# A helical minibinder against Bradyrhizobium GDP-mannose pyrophosphatase

The starting design is a 76-residue minibinder that rests its fourth helix against GDP-mannose pyrophosphatase from Bradyrhizobium, with its other three helices adding contacts.

Target sequence: MAIAVPLTRENNVILVRQYKHGVQAITLEFPAGTFQSESPVTAAARELEEETGYSPSDMIDLGTCFDDSTKNSNLVHIFLASGCVLTGRQRLDELEEASGVEVVLMSLQEVIKALVDGGIKSMASVAAGYKALRAIGA

Starting binder sequence: SMSEEEFEDLAKKAFRRYGLDPDNEEQVKKAKEEYEEYKEYLEEESKDVYESFSESQRKLARRNLIAESARRVKSQ

Co-folded model of the target and the binder:
Amino acid sequence: MAIAVPLTRENNVILVRQYKHGVQAITLEFPAGTFQSESPVTAAARELEEETGYSPSDMIDLGTCFDDSTKNSNLVHIFLASGCVLTGRQRLDELEEASGVEVVLMSLQEVIKALVDGGIKSMASVAAGYKALRAIGA
Amino acid sequence: SMSEEEFEDLAKKAFRRYGLDPDNEEQVKKAKEEYEEYKEYLEEESKDVYESFSESQRKLARRNLIAESARRVKSQ
Repeated sequence: MAIAVPLTRENNVILVRQYKHGVQAITLEFPAGTFQSESPVTAAARELEEETGYSPSDMIDLGTCFDDSTKNSNLVHIFLASGCVLTGRQRLDELEEASGVEVVLMSLQEVIKALVDGGIKSMASVAAGYKALRAIGA
Repeated sequence: SMSEEEFEDLAKKAFRRYGLDPDNEEQVKKAKEEYEEYKEYLEEESKDVYESFSESQRKLARRNLIAESARRVKSQ
């Protein structure tokens, strides 16, 4: 899995809201996906662009975590995606319909609150969020 | 609830996202079967959760289940 914590130049954070059948809840997560033959950084940027329509100006490697060290050897590759801008003429409603997600912009303070109080609950997103906040000095 | 036409429109968009042929009738039928199983489980076995959703949240849930059904068809 590759995951990006995406920042705009105004320091807003781009997240996706979606229904997750495994937990039967509406979740708030950072853009992420699986990949096969591409590099993890390319996959993270691609998933960000495909789910939200934003393209990063830079990708900073924040390292990896194990997905579930008891059950598998899969890694979660974590990136800070900086300087994100909305690119192309893709309609946001069409992107959201194709991906089944809703694009959400939050301030850094709103993200910090959501990480602390459980508004963001997926382990991969929690790890990525705290790593990104540490990397930017927040 | 979702009409047949609404399902097909959303499923085609999801198929294009995952690199599947949106006119592959067999795969679209399989995706619909997967979606109906997800939907039935959510609406019947988790009724209290589903009833707690707003209409916009129910719409988001249906969109996600269609996209997930397409992703599972691709992985098979």

Binder Leu42, Phe53, Ala61, Asn64 and Leu65 surround Tyr19 on a target strand, while binder Phe53, Gln57 and Leu60 cover target Ile26. Binder Tyr38 and Tyr41 lie against target His21. At a short target helix, binder Lys13 and Arg63 form salt bridges with Glu97, and binder Arg17 touches Ala98 and Ser99.

All structures and outcomes here come from computation, and none was measured in an experiment. Each design is made from, and compared with, the best so far, called the incumbent. Changes always refer to binder residues.

## 1. Arg17 to Ala

Changing Arg17 to Ala in helix 1 reduces predicted binding. The arginine lies against target Ala98 and Ser99, which a lone methyl group probably cannot reach. The variant has no reliable placement on the target, so this explanation is an inference from the incumbent's contacts.

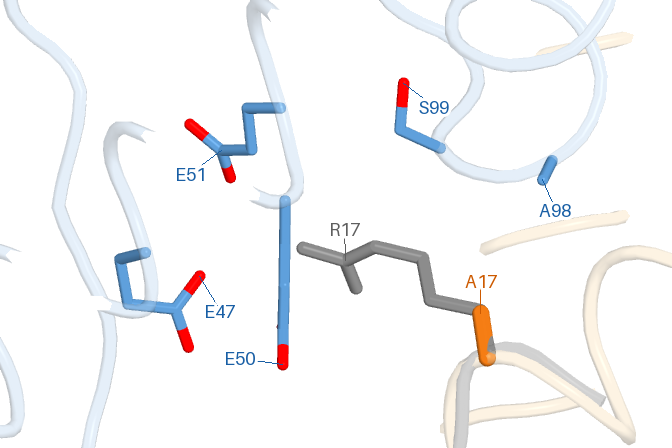
Arg17 to Ala, with the old side chain in gray, the new one in orange, and target Glu47, Glu50, Glu51, Ala98 and Ser99 in blue. In every panel, a dashed line is a polar contact in that particular model; only those that persist from model to model count as bonds in the text.

## 2. Phe53 to Leu and Asn64 to Met

With Phe53 changed to Leu and Asn64 to Met, predicted binding is reduced. Phe53 reaches from a loop to target Tyr19 and Ile26, and Asn64 in helix 4 hydrogen-bonds to the backbone of that tyrosine. Leucine offers less surface and methionine lacks the amide, so either could explain why no dependable complex emerges.

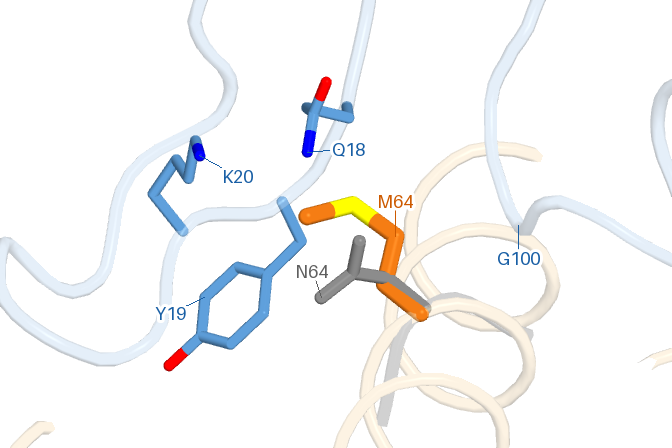
Asn64 to Met, with target Gln18, Tyr19, Lys20 and Gly100.

## 3. Leu42 to Asn and Phe53 to Tyr

Leu42 to Asn together with Phe53 to Tyr reduces predicted binding. Both original residues give target Tyr19 a nonpolar neighbor. The new arrangement is uncertain, but an amide and a hydroxyl may be costly to bury here without hydrogen-bond partners.

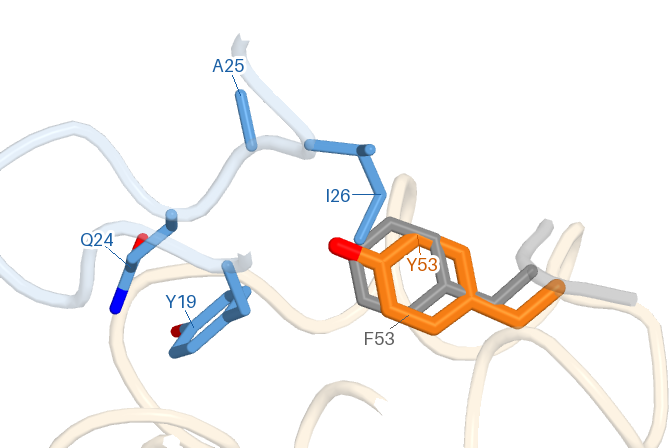
Phe53 to Tyr, with target Tyr19, Gln24, Ala25 and Ile26.

## 4. Tyr41 to His and Val49 to Ala

Tyr41 to His and Val49 to Ala leave predicted binding essentially unchanged. In helix 2, the histidine keeps the contact with target His21 and adds a hydrogen bond to target Gln24. In helix 3, the alanine only grazes that glutamine, where valine sat against it. Binder Phe53 also picks up target Ala25. Gains and losses may cancel, and neither change is kept.

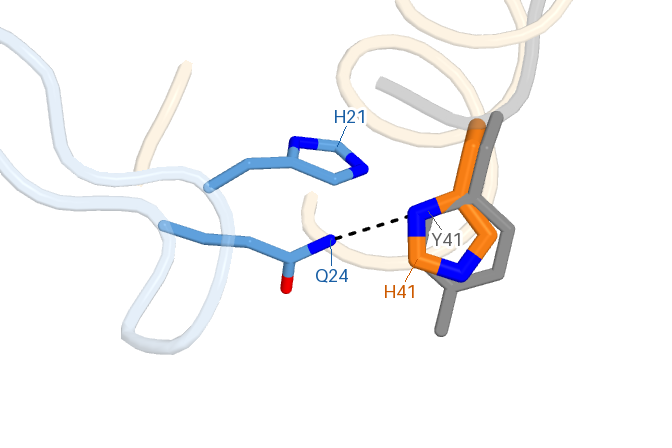
Tyr41 to His, with target His21 and Gln24.

## 5. Arg63 to Tyr and Leu65 to Tyr

This design changes Arg63 to Tyr and Leu65 to Tyr in helix 4, and predicted binding is reduced. Tyrosine cannot reproduce the arginine's salt bridge to target Glu97, and it may be too bulky where the leucine meets target Tyr19 and His21. No trustworthy structure is available to show which matters more.

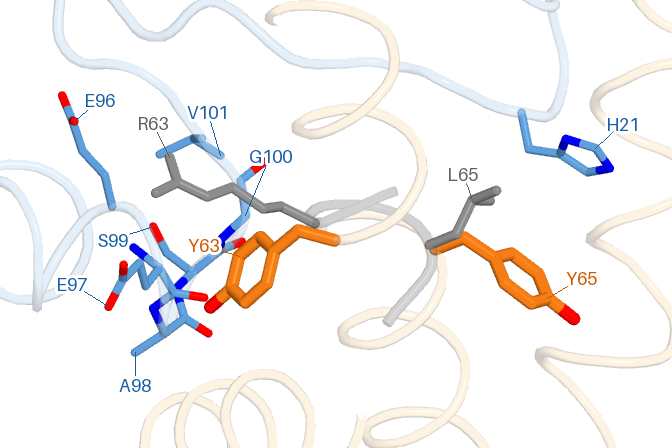
Arg63 to Tyr and Leu65 to Tyr, with target His21 and Glu96 through Val101.

## 6. Gln57 to Asn and Leu60 to Asn

Changing Gln57 to Asn and Leu60 to Asn reduces predicted binding. Both original side chains touch target Ile26, and the leucine also meets target Arg17 and Gln18. Shortening one and making the other polar plausibly uncovers this strand surface, though the new contacts are unresolved.

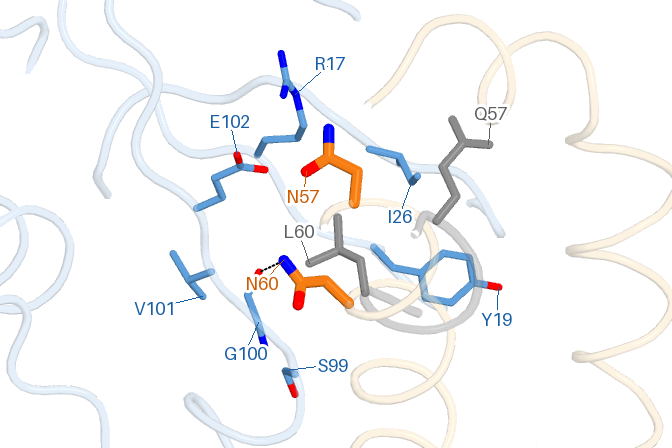
Gln57 to Asn and Leu60 to Asn, with target Arg17, Tyr19, Ile26 and Ser99 through Glu102.

## 7. Ala14 to Trp and Ala67 to His

After Ala14 to Trp and Ala67 to His, predicted binding is reduced. Ala14 in helix 1 just brushes target Ala98, and Ala67 in helix 4 sits against target Ser99. The variant finds no clear fit, perhaps because rings need more room than this target helix leaves.

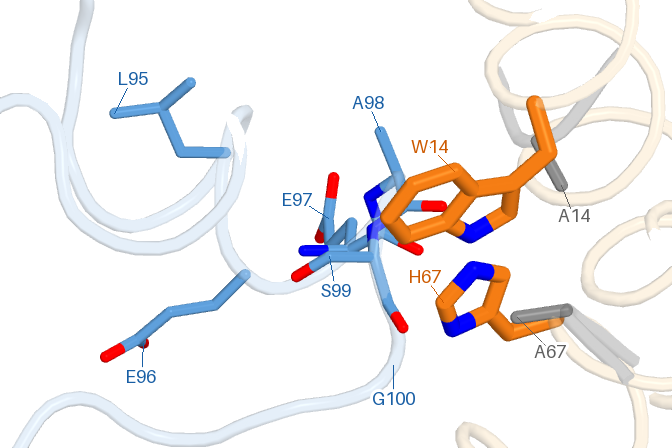
Ala14 to Trp and Ala67 to His, with target Leu95 through Gly100.

## 8. Ser46 to Gly and Leu65 to Gly

Ser46 to Gly paired with Leu65 to Gly reduces predicted binding. The loop serine's hydrogen bond to target Gln24 and the leucine's contacts with target Tyr19 and His21 are probably lost, although the variant's position is in doubt. Glycine may also loosen helix 4.

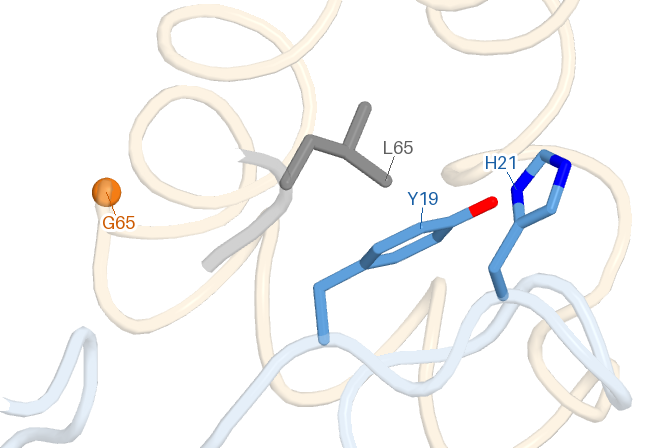
Leu65 to Gly, with target Tyr19 and His21.

## 9. Phe53 to Tyr and Leu60 to Phe

When Phe53 goes to Tyr and Leu60 to Phe, predicted binding is reduced. The incumbent's two side chains share target Ile26, so enlarging both could crowd that patch. The model does not settle on a binding mode that would confirm this.

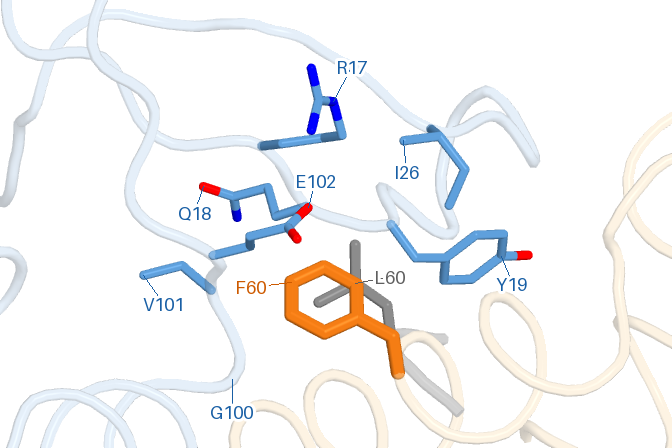
Leu60 to Phe, with target Arg17, Gln18, Tyr19 and Ile26.

## 10. Tyr41 to Arg and Leu60 to Phe

Combining Tyr41 to Arg with Leu60 to Phe reduces predicted binding. A flexible, charged chain replaces the ring against target His21, and a rigid ring replaces the leucine against target Arg17, Gln18 and Ile26. Neither design containing Phe60 docks convincingly, which casts suspicion on it without isolating it.

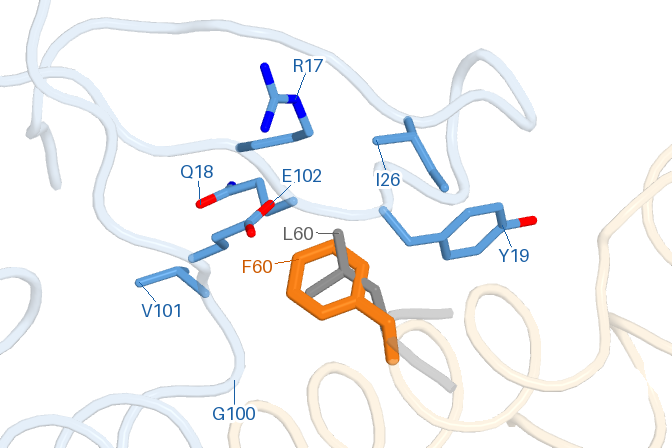
Leu60 to Phe, with target Arg17 through Tyr19, Ile26 and Gly100 through Glu102.

## 11. Val49 to Ile and Leu60 to Tyr

For Val49 to Ile with Leu60 to Tyr, predicted binding is reduced. Isoleucine adds a little bulk beside target Gln24, and tyrosine adds much more near target Ile26. The resulting contacts are unknown. Given the designs with Asn and Phe, binder position 60 may need a medium-sized aliphatic side chain.

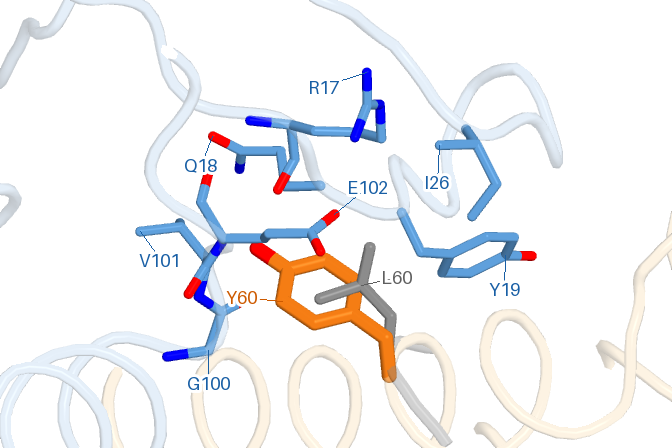
Leu60 to Tyr, with target Arg17, Gln18, Ile26, Val101 and Glu102.

## 12. Arg17 to Tyr and Arg63 to Phe

The changes Arg17 to Tyr and Arg63 to Phe reduce predicted binding. In the incumbent, these arginines meet target Glu97, Ala98 and Ser99, with Arg63 supplying a salt bridge. Removing two positive charges beside a glutamate-rich surface may be why the variant cannot be placed with confidence.

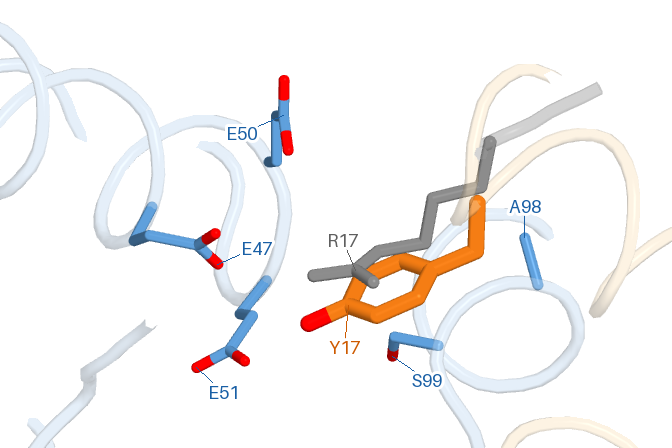
Arg17 to Tyr, with target Glu47, Glu50, Glu51, Ala98 and Ser99.

## 13. Arg17 to Glu

On its own, Arg17 to Glu reduces predicted binding. The arginine's site at target Ala98 and Ser99 lies near target Glu47, Glu50 and Glu51, which would be expected to repel another carboxylate. No firm geometry results, but this and the alanine variant suggest a need for length and positive charge. The starting design remains the incumbent.

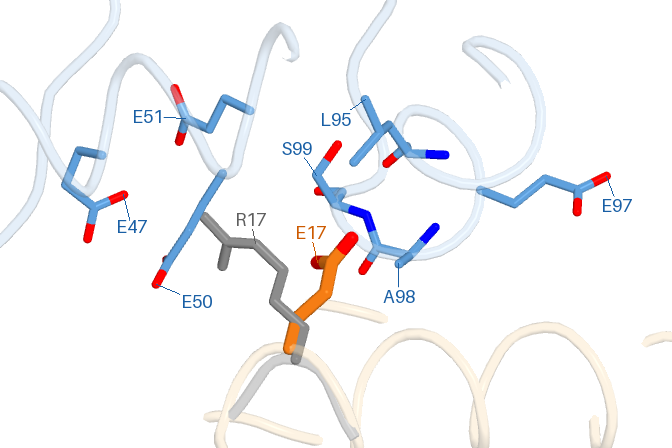
Arg17 to Glu, with target Glu47, Glu50, Glu51 and Glu97 through Ser99.

## 14. Ser46 to Leu and Ala61 to Trp

With Ser46 to Leu and Ala61 to Trp, predicted binding is reduced. Leucine has no hydroxyl to offer target Gln24. Ala61 already touches target Tyr19 with just a methyl group, so tryptophan probably pushes helix 4 away, though the modelled complex is too uncertain to tell.

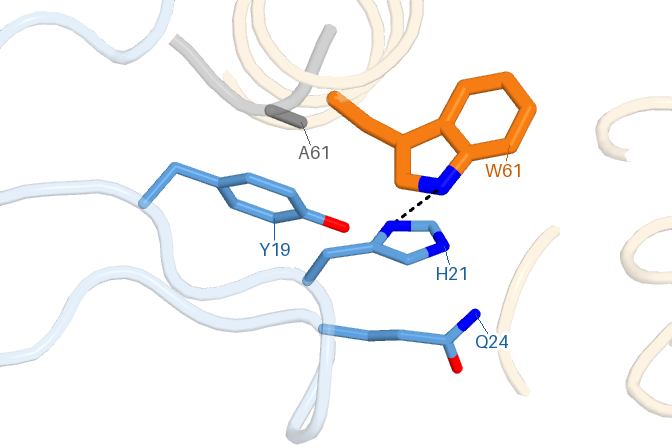
Ala61 to Trp, with target Tyr19, His21 and Gln24.

## 15. Asn64 to Ser and Ser69 to Ala

Changing Asn64 to Ser and Ser69 to Ala greatly improves predicted binding. Ser64 keeps both the packing and the backbone hydrogen bond at target Tyr19, and adds a bond to the backbone of target Gly100, linking two target segments. Elsewhere, binder Arg17 gains a salt bridge to target Glu50 and a hydrogen bond to target Ser99, while also approaching the like-charged target Arg46.

The shorter polar side chain may let helix 4 sit closer while still bonding to the backbone, which methionine is poorly suited to do. Binder position 69 has no lasting target contact before or after, though alanine may steady the helix. The two effects cannot be separated, and both changes pass into the new incumbent.

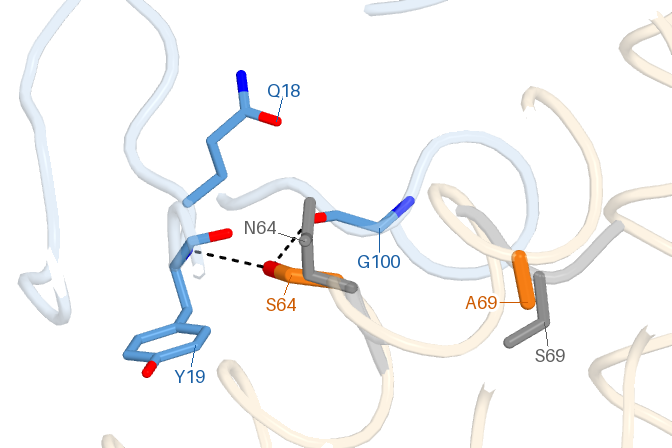
Asn64 to Ser and Ser69 to Ala, with target Gln18, Tyr19 and Gly100.

## 16. Gln57 to Asp

With the single change Gln57 to Asp, predicted binding is improved. The aspartate stays against target Ile26 and forms a salt bridge with target Arg17, which apparently outweighs its closeness to the negative target Glu102. The earlier asparagine had a similar size but no charge, and came with a second change.

Further along helix 4, binder Arg63 gains a hydrogen bond to the backbone of target Glu96 and a contact with target Gly100, while binder Leu65 loses touch with target His21. Asp57 is carried forward.

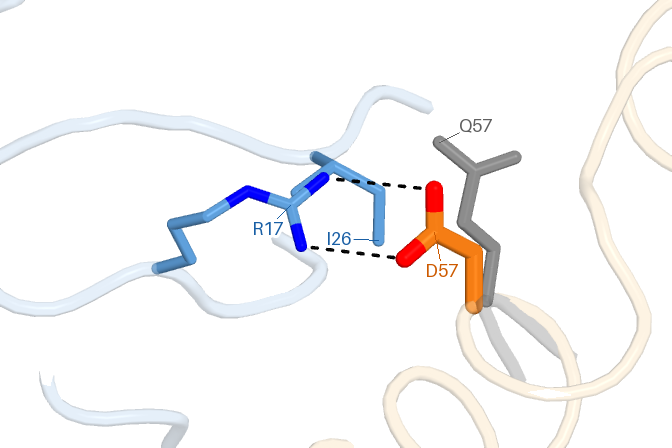
Gln57 to Asp, with target Arg17 and Ile26.

## 17. Glu34 to Ile and Leu65 to Ile

Glu34 to Ile together with Leu65 to Ile improves predicted binding. Position 34 in helix 2 makes no persistent target contact in either form, and Ile65 lies against target Tyr19 as leucine did. The only added contact is between binder Tyr41 and target Gln24. The contacts do not clearly explain the gain, which might reflect a small shift in how the helices pack. Both changes are kept.

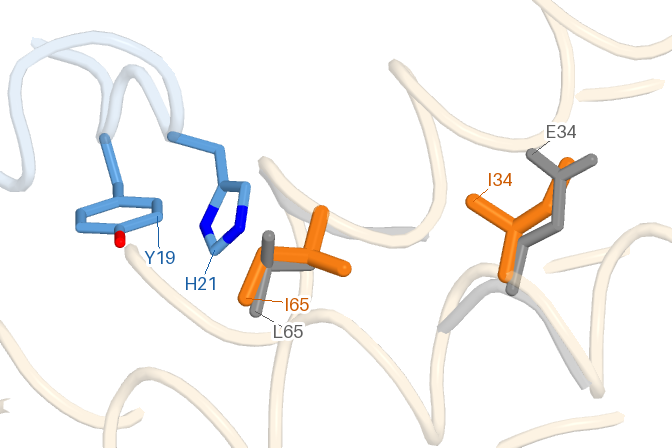
Glu34 to Ile and Leu65 to Ile, with target Tyr19 and His21.

## The resulting binder

Design 17 is the best overall, with a confidently modelled interface and predicted binding greatly improved over the start. It carries Glu34 to Ile, Gln57 to Asp, Asn64 to Ser, Leu65 to Ile and Ser69 to Ala.

Final binder sequence: SMSEEEFEDLAKKAFRRYGLDPDNEEQVKKAKEIYEEYKEYLEEESKDVYESFSESDRKLARRSIIAEAARRVKSQ

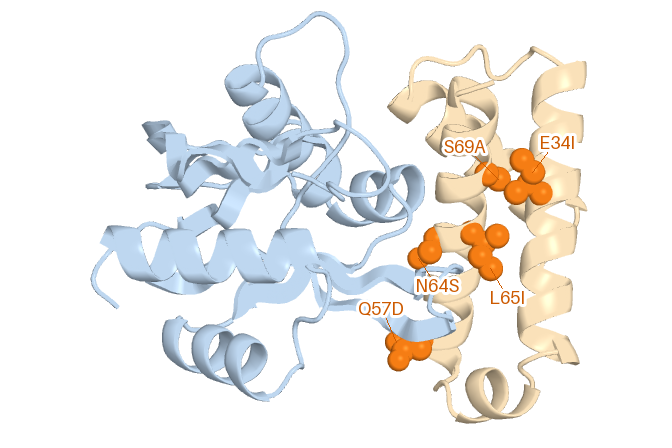
The final complex, with the target in pale blue, the binder in pale orange and side chains that differ from the start as orange spheres.

## What this target wants from a binder

The predictions favor a close-fitting nonpolar cover over target Tyr19 and Ile26, supplied by binder Leu42, Phe53, Leu60, a small Ala61 and an aliphatic residue such as Ile65. Within it, they favor a short polar side chain like binder Ser64, which bonds to the target backbone at Tyr19 and Gly100, although it was tested only alongside Ala69. At the edge, binder Tyr38 and Tyr41 set rings against target His21, and binder Ser46 hydrogen-bonds to target Gln24.

They also favor complementary charges, with the clearest evidence at binder positions 17 and 57, which were changed alone. In the final model, binder Arg17 forms salt bridges with target Glu47, Glu50 and Glu51, and binder Asp57 pairs with target Arg17. Binder Lys13 pairs with target Glu97, while binder Arg63 lies against that glutamate and bonds to the backbone of target Val101.

The predictions argue against shortening binder Arg17 or reversing its charge. Less certainly, because the changes came in pairs, they argue against bulky rings at binder positions 14, 60, 61, 65 and 67, added polarity at 42, 53 and 60, and giving up the hydrogen-bonding or charged groups at 46, 63 and 64.